The target, a DUF1540 domain-containing protein from Bacillota: MQVKIHIIRFLYKGEFFMTKIICGVLNCYLNKDKYCCAESIDVTGDGAQSRGATNCETFAKDKGGFKSSAKTIKEQADVSCEANTCVHNEDNKCRSQTIQIHGSSVDKSEETFCTTFRLK

The starting antibody Fv: VH: QVHLVQSGAEVKEPGSSVTVSCKASGGTLSYYTYSWVRQAPGQGLEWMGGISLLKDRTTSAQRFQGRVTFTADESTTTVYMDLSSLRSDDTAVYYCARSSAFKILIPGVGPINALPSWGQGTLVTVSS VL: EIVMTQSPATLSLSSGERATLSCRASRSYGNKFAWYQQKPGQAPRLLIYDVSKLDTGFSARFAGSGSGTEFTLTISSLQSEDSAIYYCQQYTMKGIWTFGQGTKVEIK

Folding the sequences together gives this model.
Amino acid sequence: MQVKIHIIRFLYKGEFFMTKIICGVLNCYLNKDKYCCAESIDVTGDGAQSRGATNCETFAKDKGGFKSSAKTIKEQADVSCEANTCVHNEDNKCRSQTIQIHGSSVDKSEETFCTTFRLK
Amino acid sequence: QVHLVQSGAEVKEPGSSVTVSCKASGGTLSYYTYSWVRQAPGQGLEWMGGISLLKDRTTSAQRFQGRVTFTADESTTTVYMDLSSLRSDDTAVYYCARSSAFKILIPGVGPINALPSWGQGTLVTVSS
Amino acid sequence: EIVMTQSPATLSLSSGERATLSCRASRSYGNKFAWYQQKPGQAPRLLIYDVSKLDTGFSARFAGSGSGTEFTLTISSLQSEDSAIYYCQQYTMKGIWTFGQGTKVEIK
Repeated sequence: MQVKIHIIRFLYKGEFFMTKIICGVLNCYLNKDKYCCAESIDVTGDGAQSRGATNCETFAKDKGGFKSSAKTIKEQADVSCEANTCVHNEDNKCRSQTIQIHGSSVDKSEETFCTTFRLK
Repeated sequence: QVHLVQSGAEVKEPGSSVTVSCKASGGTLSYYTYSWVRQAPGQGLEWMGGISLLKDRTTSAQRFQGRVTFTADESTTTVYMDLSSLRSDDTAVYYCARSSAFKILIPGVGPINALPSWGQGTLVTVSS
Repeated sequence: EIVMTQSPATLSLSSGERATLSCRASRSYGNKFAWYQQKPGQAPRLLIYDVSKLDTGFSARFAGSGSGTEFTLTISSLQSEDSAIYYCQQYTMKGIWTFGQGTKVEIK
């Protein structure tokens, strides 16, 4: 039983880590209607002790040059995460079904954070 | 498709500075990160740092502390690397490379931070 | 700084043999790991990114794998055009990026 469950988890881990991303950072070039259009994102915060120490490194300010036809809301995305202190982090991947990214008055990635972060 | 075309070879005196340019023909700078990588004769690859117009950020490797500056000119679609206080062990081929995988013909692909696109290289020789 | 150490320094094999190149990181850091191929007089070419994703223009004979601190490039059936120096690279999100010292692959 335990070996079977481990093998199944390993296979899914190797093919898909798909997480729904709800994003309140409205001026990101990948944001559409509070969702992320990226197929993958990178979250920083090695050794983070709180959600404020996590950041969406994929964030960049929308400068108006990215074509709207390339922005398609993704139901799920691959989330890589350095915050190995988070309960949802397994081998630098996020295992949460949904994450929320927030930030107010954001000019740079360091002003974003993952509110789904939970210290082990 | 974008081609990275670098400026020509240079011969420099110790203590001087060099600027290597990298023109991104057929593209825009705005959604990319440009890295600089050098290779001394018979040696491996050394990442120097780069500039991200996407993130409005520059990063430099520690060993170039205060000697390297990265800039960009969006009107000419050109990025620059300035290396000062040259010494003989700065003799190398200097490459520009572009990080990003917004491949126009592959929808849904997110950013790739590896270095998929490279310039032809610029030999900088610092006389001993 | 994350040091990337490649082995072997040189790999001499006959055409059709399986080549295995290793790269070890000085510490675990995640999956931002790539392989590059460089032929004499040319710029490096991205071969594999994110550990196992093959870049366009390369044969499926090339495969990347690994996790933690140990990463591997495999060439399933070595051909003459595969003679090159192969470099591994880590590109952590906020770190200083580093290359391995290279593995030269040559055909006997």

At the starting site, VH Tyr31 and VH Phe102 rest against the target's aromatic Tyr29 and Phe66. Charged groups supply much of the rest: VH Lys55 and VH Arg57 pair with target Glu57, VH Asp56 with target Lys63, and VL Lys32 with target Asp42.

Numbering runs sequentially along each chain, and residues without a VH or VL label belong to the target. Each step mutates the best design so far, the incumbent, and is compared with it. All structures and effects on binding here come from prediction, not from laboratory measurement.

## Step 1: VH P111T

VH P111T, in CDR-H3, is predicted to be advantageous and is carried forward. Neither side chain touches the target steadily, and VH Tyr31 even loses contact with Gly65, so the contacts don't explain the gain. Removing proline's ring may let the loop settle differently.

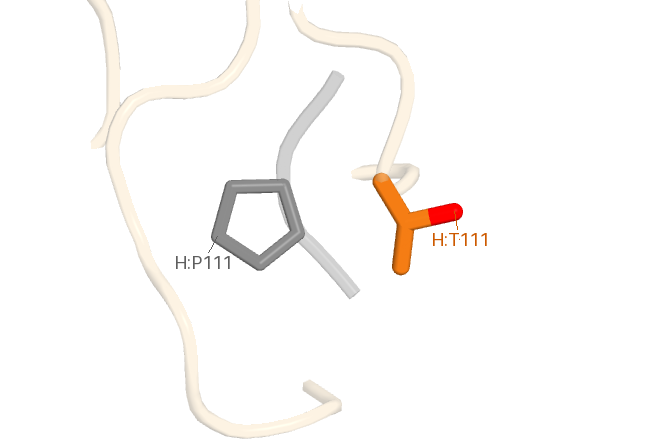
VH P111T, with no target residue close enough to draw; close-ups show old side chains in gray, new ones in orange and target residues in blue. Throughout, dashed lines are the polar contacts of just the one model drawn; the text counts only contacts that most of the models share.

## Step 2: VH I104L, VL M93A

Together, VH I104L and VL M93A are predicted to strengthen binding, and both join the incumbent. The leucine keeps isoleucine's partners, Tyr29, Leu30 and Lys71. In CDR-L3, the smaller alanine stays against Asp42 and adds Glu57, while VH Lys103 gains a hydrogen bond to Ser40. Either mutation could be responsible.

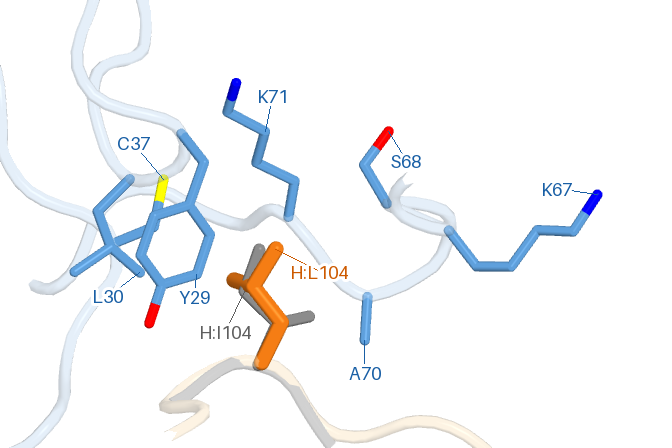
VH I104L among target residues including Tyr29, Leu30 and Lys71.

## Step 3: VL R27Q, G30E

The CDR-L1 pair VL R27Q and G30E is predicted to be severely damaging. The glutamine gives up arginine's faint contact with Asp46, and the glutamate puts negative charge near Asp42. Both make the loop more negative beside acidic residues, a plausible cause, though their shares are unknown.

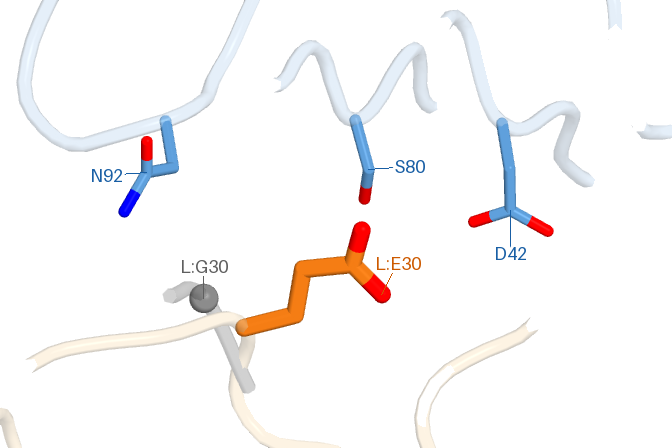
VL G30E near target Asp42, Ser80 and Asn92.

## Step 4: VL K32R

VL K32R is predicted to weaken binding. The salt bridge to Asp42 survives, but the pose shifts and VH Lys103 loses Tyr29, Ser40 and Thr58. Arginine's broader tip may need a different geometry to make the same pairing.

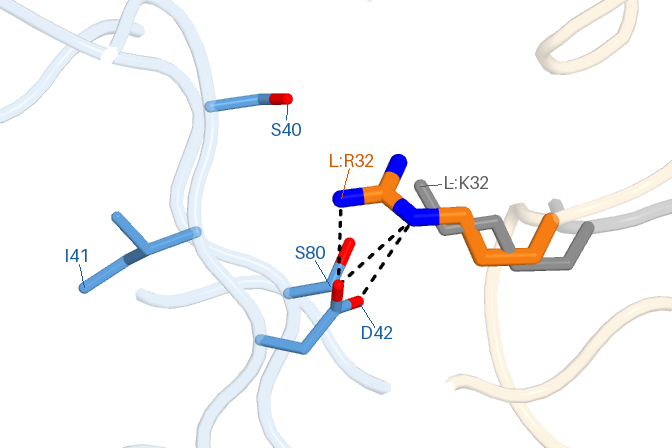
VL K32R beside target Ser40, Asp42 and Ser80.

## Step 5: VH Y31V, L54M, L104Y, VL S28Q

Combining VH Y31V, L54M and L104Y with VL S28Q is predicted to be damaging. The valine keeps Phe66, and the methionine trades Phe66 for Tyr29. VH Tyr104, however, holds none of leucine's contacts, and VL Gln28 loses serine's hydrogen bond to Asn92. Either loss could matter, and the pose also moves.

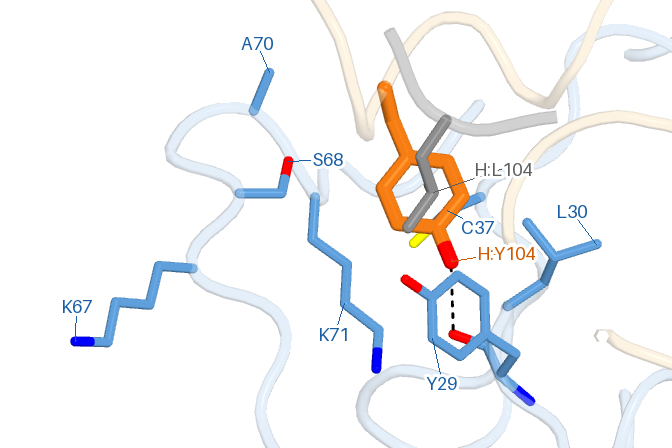
VH L104Y with target residues including Tyr29, Leu30 and Lys71.

## Step 6: VH A101M, VL A93H

With VH A101M and VL A93H, predicted binding weakens sharply. The methionine only grazes Tyr29 and Glu57, while the histidine adds a hydrogen bond to Asp42 and contact with Thr44. Yet the binder shifts, and VH Lys103 loses the same three partners as in step 4. Local gains may be outweighed by disruption elsewhere.

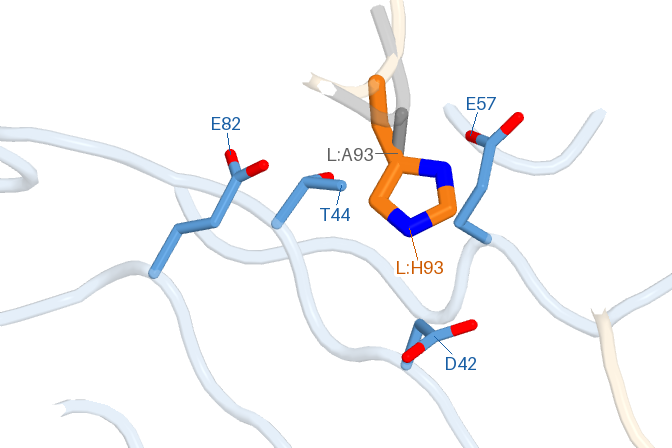
VL A93H near target Asp42, Thr44, Glu57 and Glu82.

## Step 7: VH S30P, K55R, VL Y29R, G30R

VH S30P and K55R, together with VL Y29R and G30R, are predicted to be highly damaging. The VL arginines gain salt bridges to Glu82 and Asp78, although VL Arg30 also approaches the positive Lys93. The proline drops a marginal contact with Phe66.

VH Lys55 has a salt bridge to Glu57 and hydrogen bonds to Ser109 and the backbones of Glu57 and Phe59. Arginine keeps only the Glu57 backbone bond, and VH Asp56 loses Lys63. That broken network is a likely contributor.

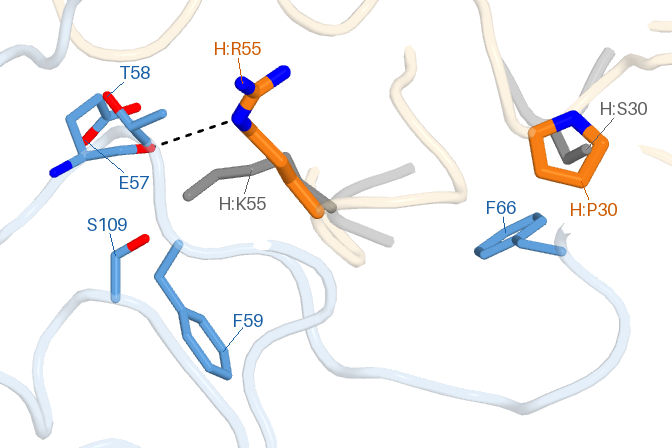
VH K55R and S30P with target Glu57, Phe59, Phe66 and Ser109.

## Step 8: VL Y91R

On its own, VL Y91R is predicted to weaken binding. Arginine forms a salt bridge with Asp42 where tyrosine has no steady contact. But VH Lys55 loses its bridge to Glu57, and VH Lys103 its hydrogen bonds to Tyr29 and Ser40. In this setting, the new pairing seems not to cover those costs.

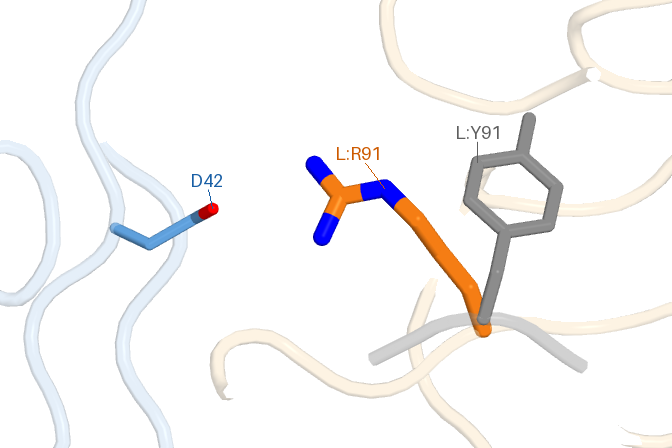
VL Y91R next to target Asp42.

## Step 9: VH L54H, VL G30S

Pairing VH L54H with VL G30S is predicted to do substantial damage. Leucine nestles against Ala60 and Phe66, whereas the more polar histidine merely brushes Ala60 and Lys63. The serine makes only glancing contacts. Lost hydrophobic packing may contribute, despite a shifted pose that adds contacts for VH Arg57 and VH Phe102.

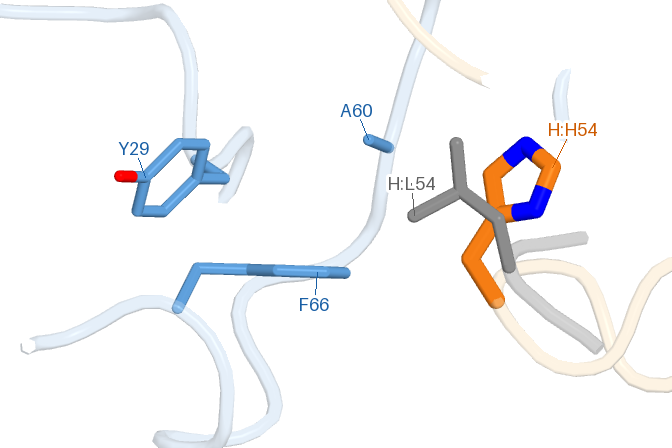
VH L54H beside target Tyr29, Ala60 and Phe66.

## Step 10: VH F102Y

VH F102Y is predicted to be damaging. Phenylalanine touches both Tyr29 and Phe66, but tyrosine keeps only Tyr29. Next door, VH Lys103 loses its hydrogen bonds and VH Leu104 leaves Lys71. The added hydroxyl may fit poorly in this nonpolar spot.

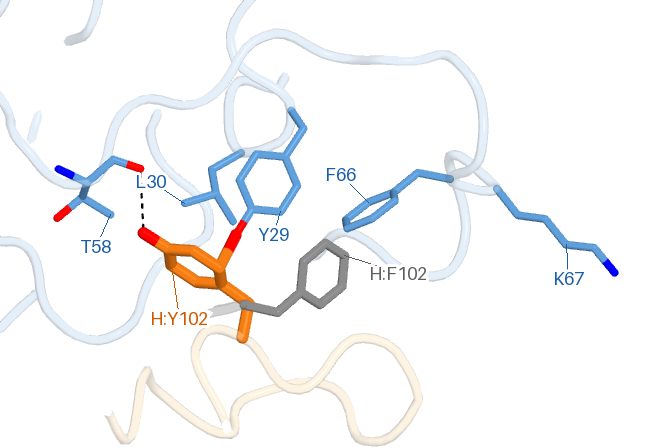
VH F102Y among target Tyr29, Leu30 and Phe66.

## Step 11: VH R57K, L104I, T111P, VL A93M

VH R57K, L104I and T111P plus VL A93M are predicted to weaken binding greatly. The lysine retains the Glu57 salt bridge, and the other three mutations undo steps 1 and 2. VH Ile104 exchanges Tyr29 and Lys71 for Phe66 and Ala70, VL Met93 lacks the Glu57 contact, and VH Tyr31 leaves Phe66. The result fits the earlier gains, but the lysine may share the blame.

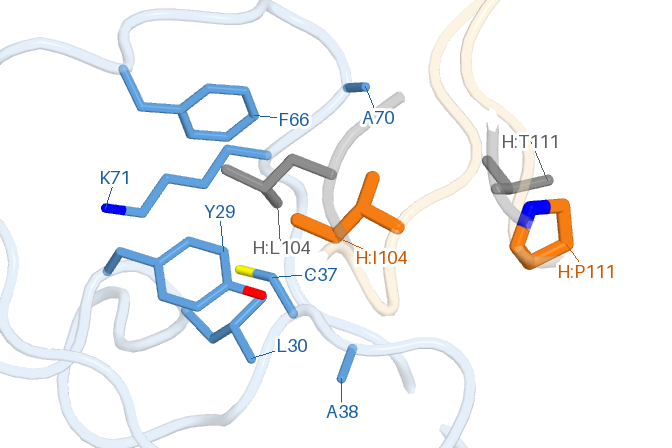
VH L104I and T111P with target residues including Tyr29, Leu30, Phe66 and Ala70.

## Step 12: VH Y31R, D56S, F102V, VL G30Q

The prediction for VH Y31R, D56S and F102V with VL G30Q is weaker binding. The arginine scarcely reaches Phe66, the valine loses Tyr29, and the serine reduces the Lys63 salt bridge to a hydrogen bond. The glutamine settles against Asn92, but VL Lys94 loses Glu57 and Glu110. Thinner coverage of the aromatic patch is one possible cause.

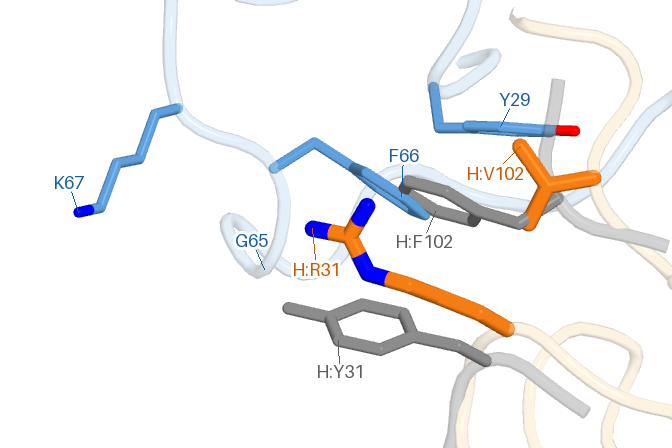
VH F102V and Y31R near target Tyr29, Gly65 and Phe66.

## Step 13: VH F102L, VL A93S

VH F102L with VL A93S is predicted to be tolerated, with no clear change, so the incumbent stays. Leucine preserves contact with both Tyr29 and Phe66, suggesting that nonpolar reach matters more here than an aromatic ring. Serine keeps alanine's partners and adds a hydrogen bond to Asp42, without evident net benefit.

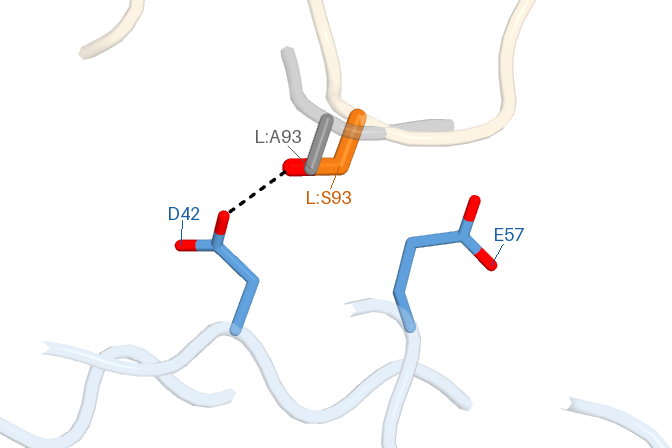
VL A93S beside target Asp42 and Glu57.

## Step 14: VL G30N

VL G30N alone is predicted to weaken binding drastically. Glycine lightly touches Asn92, and asparagine adds only faint contact with Asp42 and Ser80. The pose moves, stripping VH Lys103 of Tyr29, Ser40 and Thr58. This side chain appears to disturb the fit without gaining a firm hold.

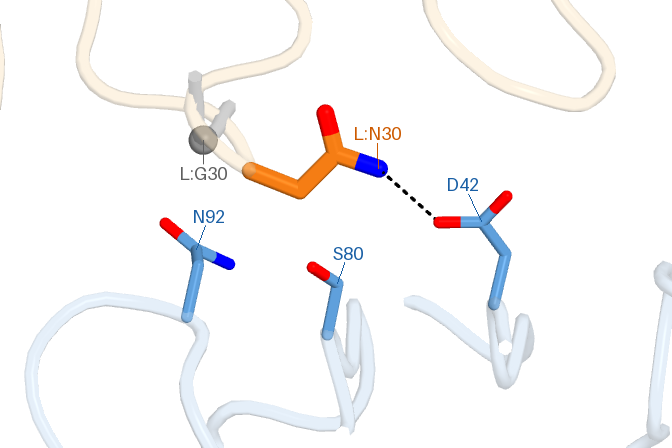
VL G30N near target Asp42, Ser80 and Asn92.

## Step 15: VH R57Y

Severe damage is predicted for VH R57Y. Tyrosine cannot replace arginine's salt bridge with Glu57, and the complex no longer has a reliable modelled arrangement. Positive charge probably matters here, though the new contacts cannot be interpreted.

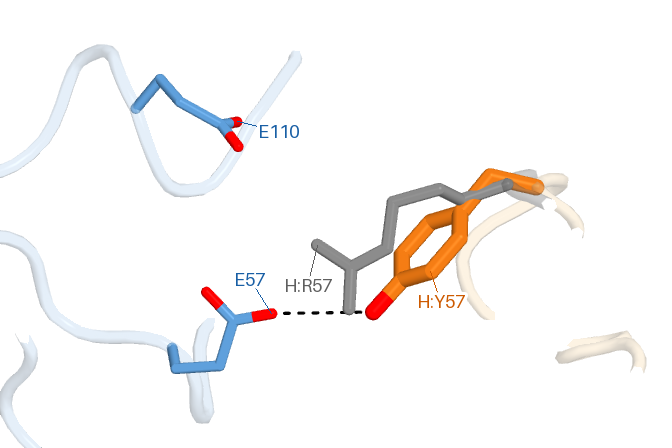
VH R57Y with target Glu57 and Glu110.

## Step 16: VH L105P, VL G30Y, Y91R, A93F

VH L105P with VL G30Y, Y91R and A93F is predicted to be advantageous, and all four are kept. VL Tyr30 hydrogen-bonds to Asp78 and lies against Asn92 and Lys93. VL Phe93 leaves Glu57 but spreads across Asp42, Ser80, Cys81, Glu82 and Asn92, while VL Arg91 pairs with Asp42.

The pose shifts and VH Lys103 again loses its old partners, but now it forms a backbone hydrogen bond with Glu39. VH Pro105 rests on Glu39 too, replacing leucine's slight contact with Ala70. No single mutation can take the credit. Since VL Y91R is unfavorable alone, it either depends on its companions or is outweighed by them.

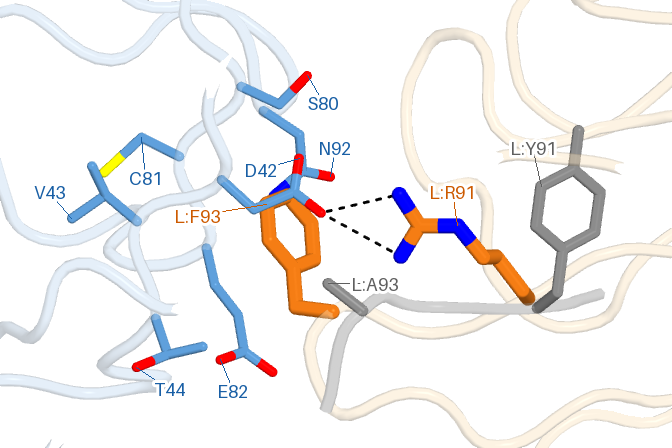
VL A93F and Y91R among target residues including Asp42, Ser80, Glu82 and Asn92.

## What the target wants

The step 16 design is the best overall, with a confidently modelled interface and far stronger predicted binding than the start. It carries VH I104L, L105P and P111T, and VL G30Y, Y91R and M93F.

Its sequence: VH: QVHLVQSGAEVKEPGSSVTVSCKASGGTLSYYTYSWVRQAPGQGLEWMGGISLLKDRTTSAQRFQGRVTFTADESTTTVYMDLSSLRSDDTAVYYCARSSAFKLPIPGVGTINALPSWGQGTLVTVSS VL: EIVMTQSPATLSLSSGERATLSCRASRSYYNKFAWYQQKPGQAPRLLIYDVSKLDTGFSARFAGSGSGTEFTLTISSLQSEDSAIYYCQQRTFKGIWTFGQGTKVEIK

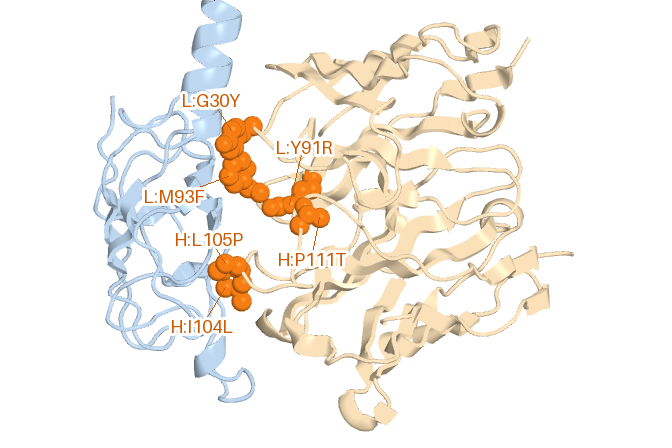
The final complex, with the target pale blue, the binder pale orange and side chains that differ from the start as orange spheres.

The predictions favor hydrophobic cover for Tyr29, Leu30, Ala60 and Phe66, supplied by VH Tyr31, VH Leu54, VH Phe102 and VH Leu104. Around that patch they favor complementary charges: VH Lys55 and VH Arg57 at Glu57, VH Asp56 at Lys63, VH Lys103 at Glu39, and VL Lys32 at Asp42. As a package with VL Arg91 and VH Pro105, they also favor aromatic side chains at VL 30 and VL 93, covering the surface around Asp78, Glu82 and Asn92.

They disfavor tyrosine at VH 57 or VH 102, arginine at VL 32, asparagine at VL 30, and probably negative charge near Asp42. Above all, they argue against adding a local hydrogen bond or salt bridge that costs the VH loops their contacts without supplying replacements.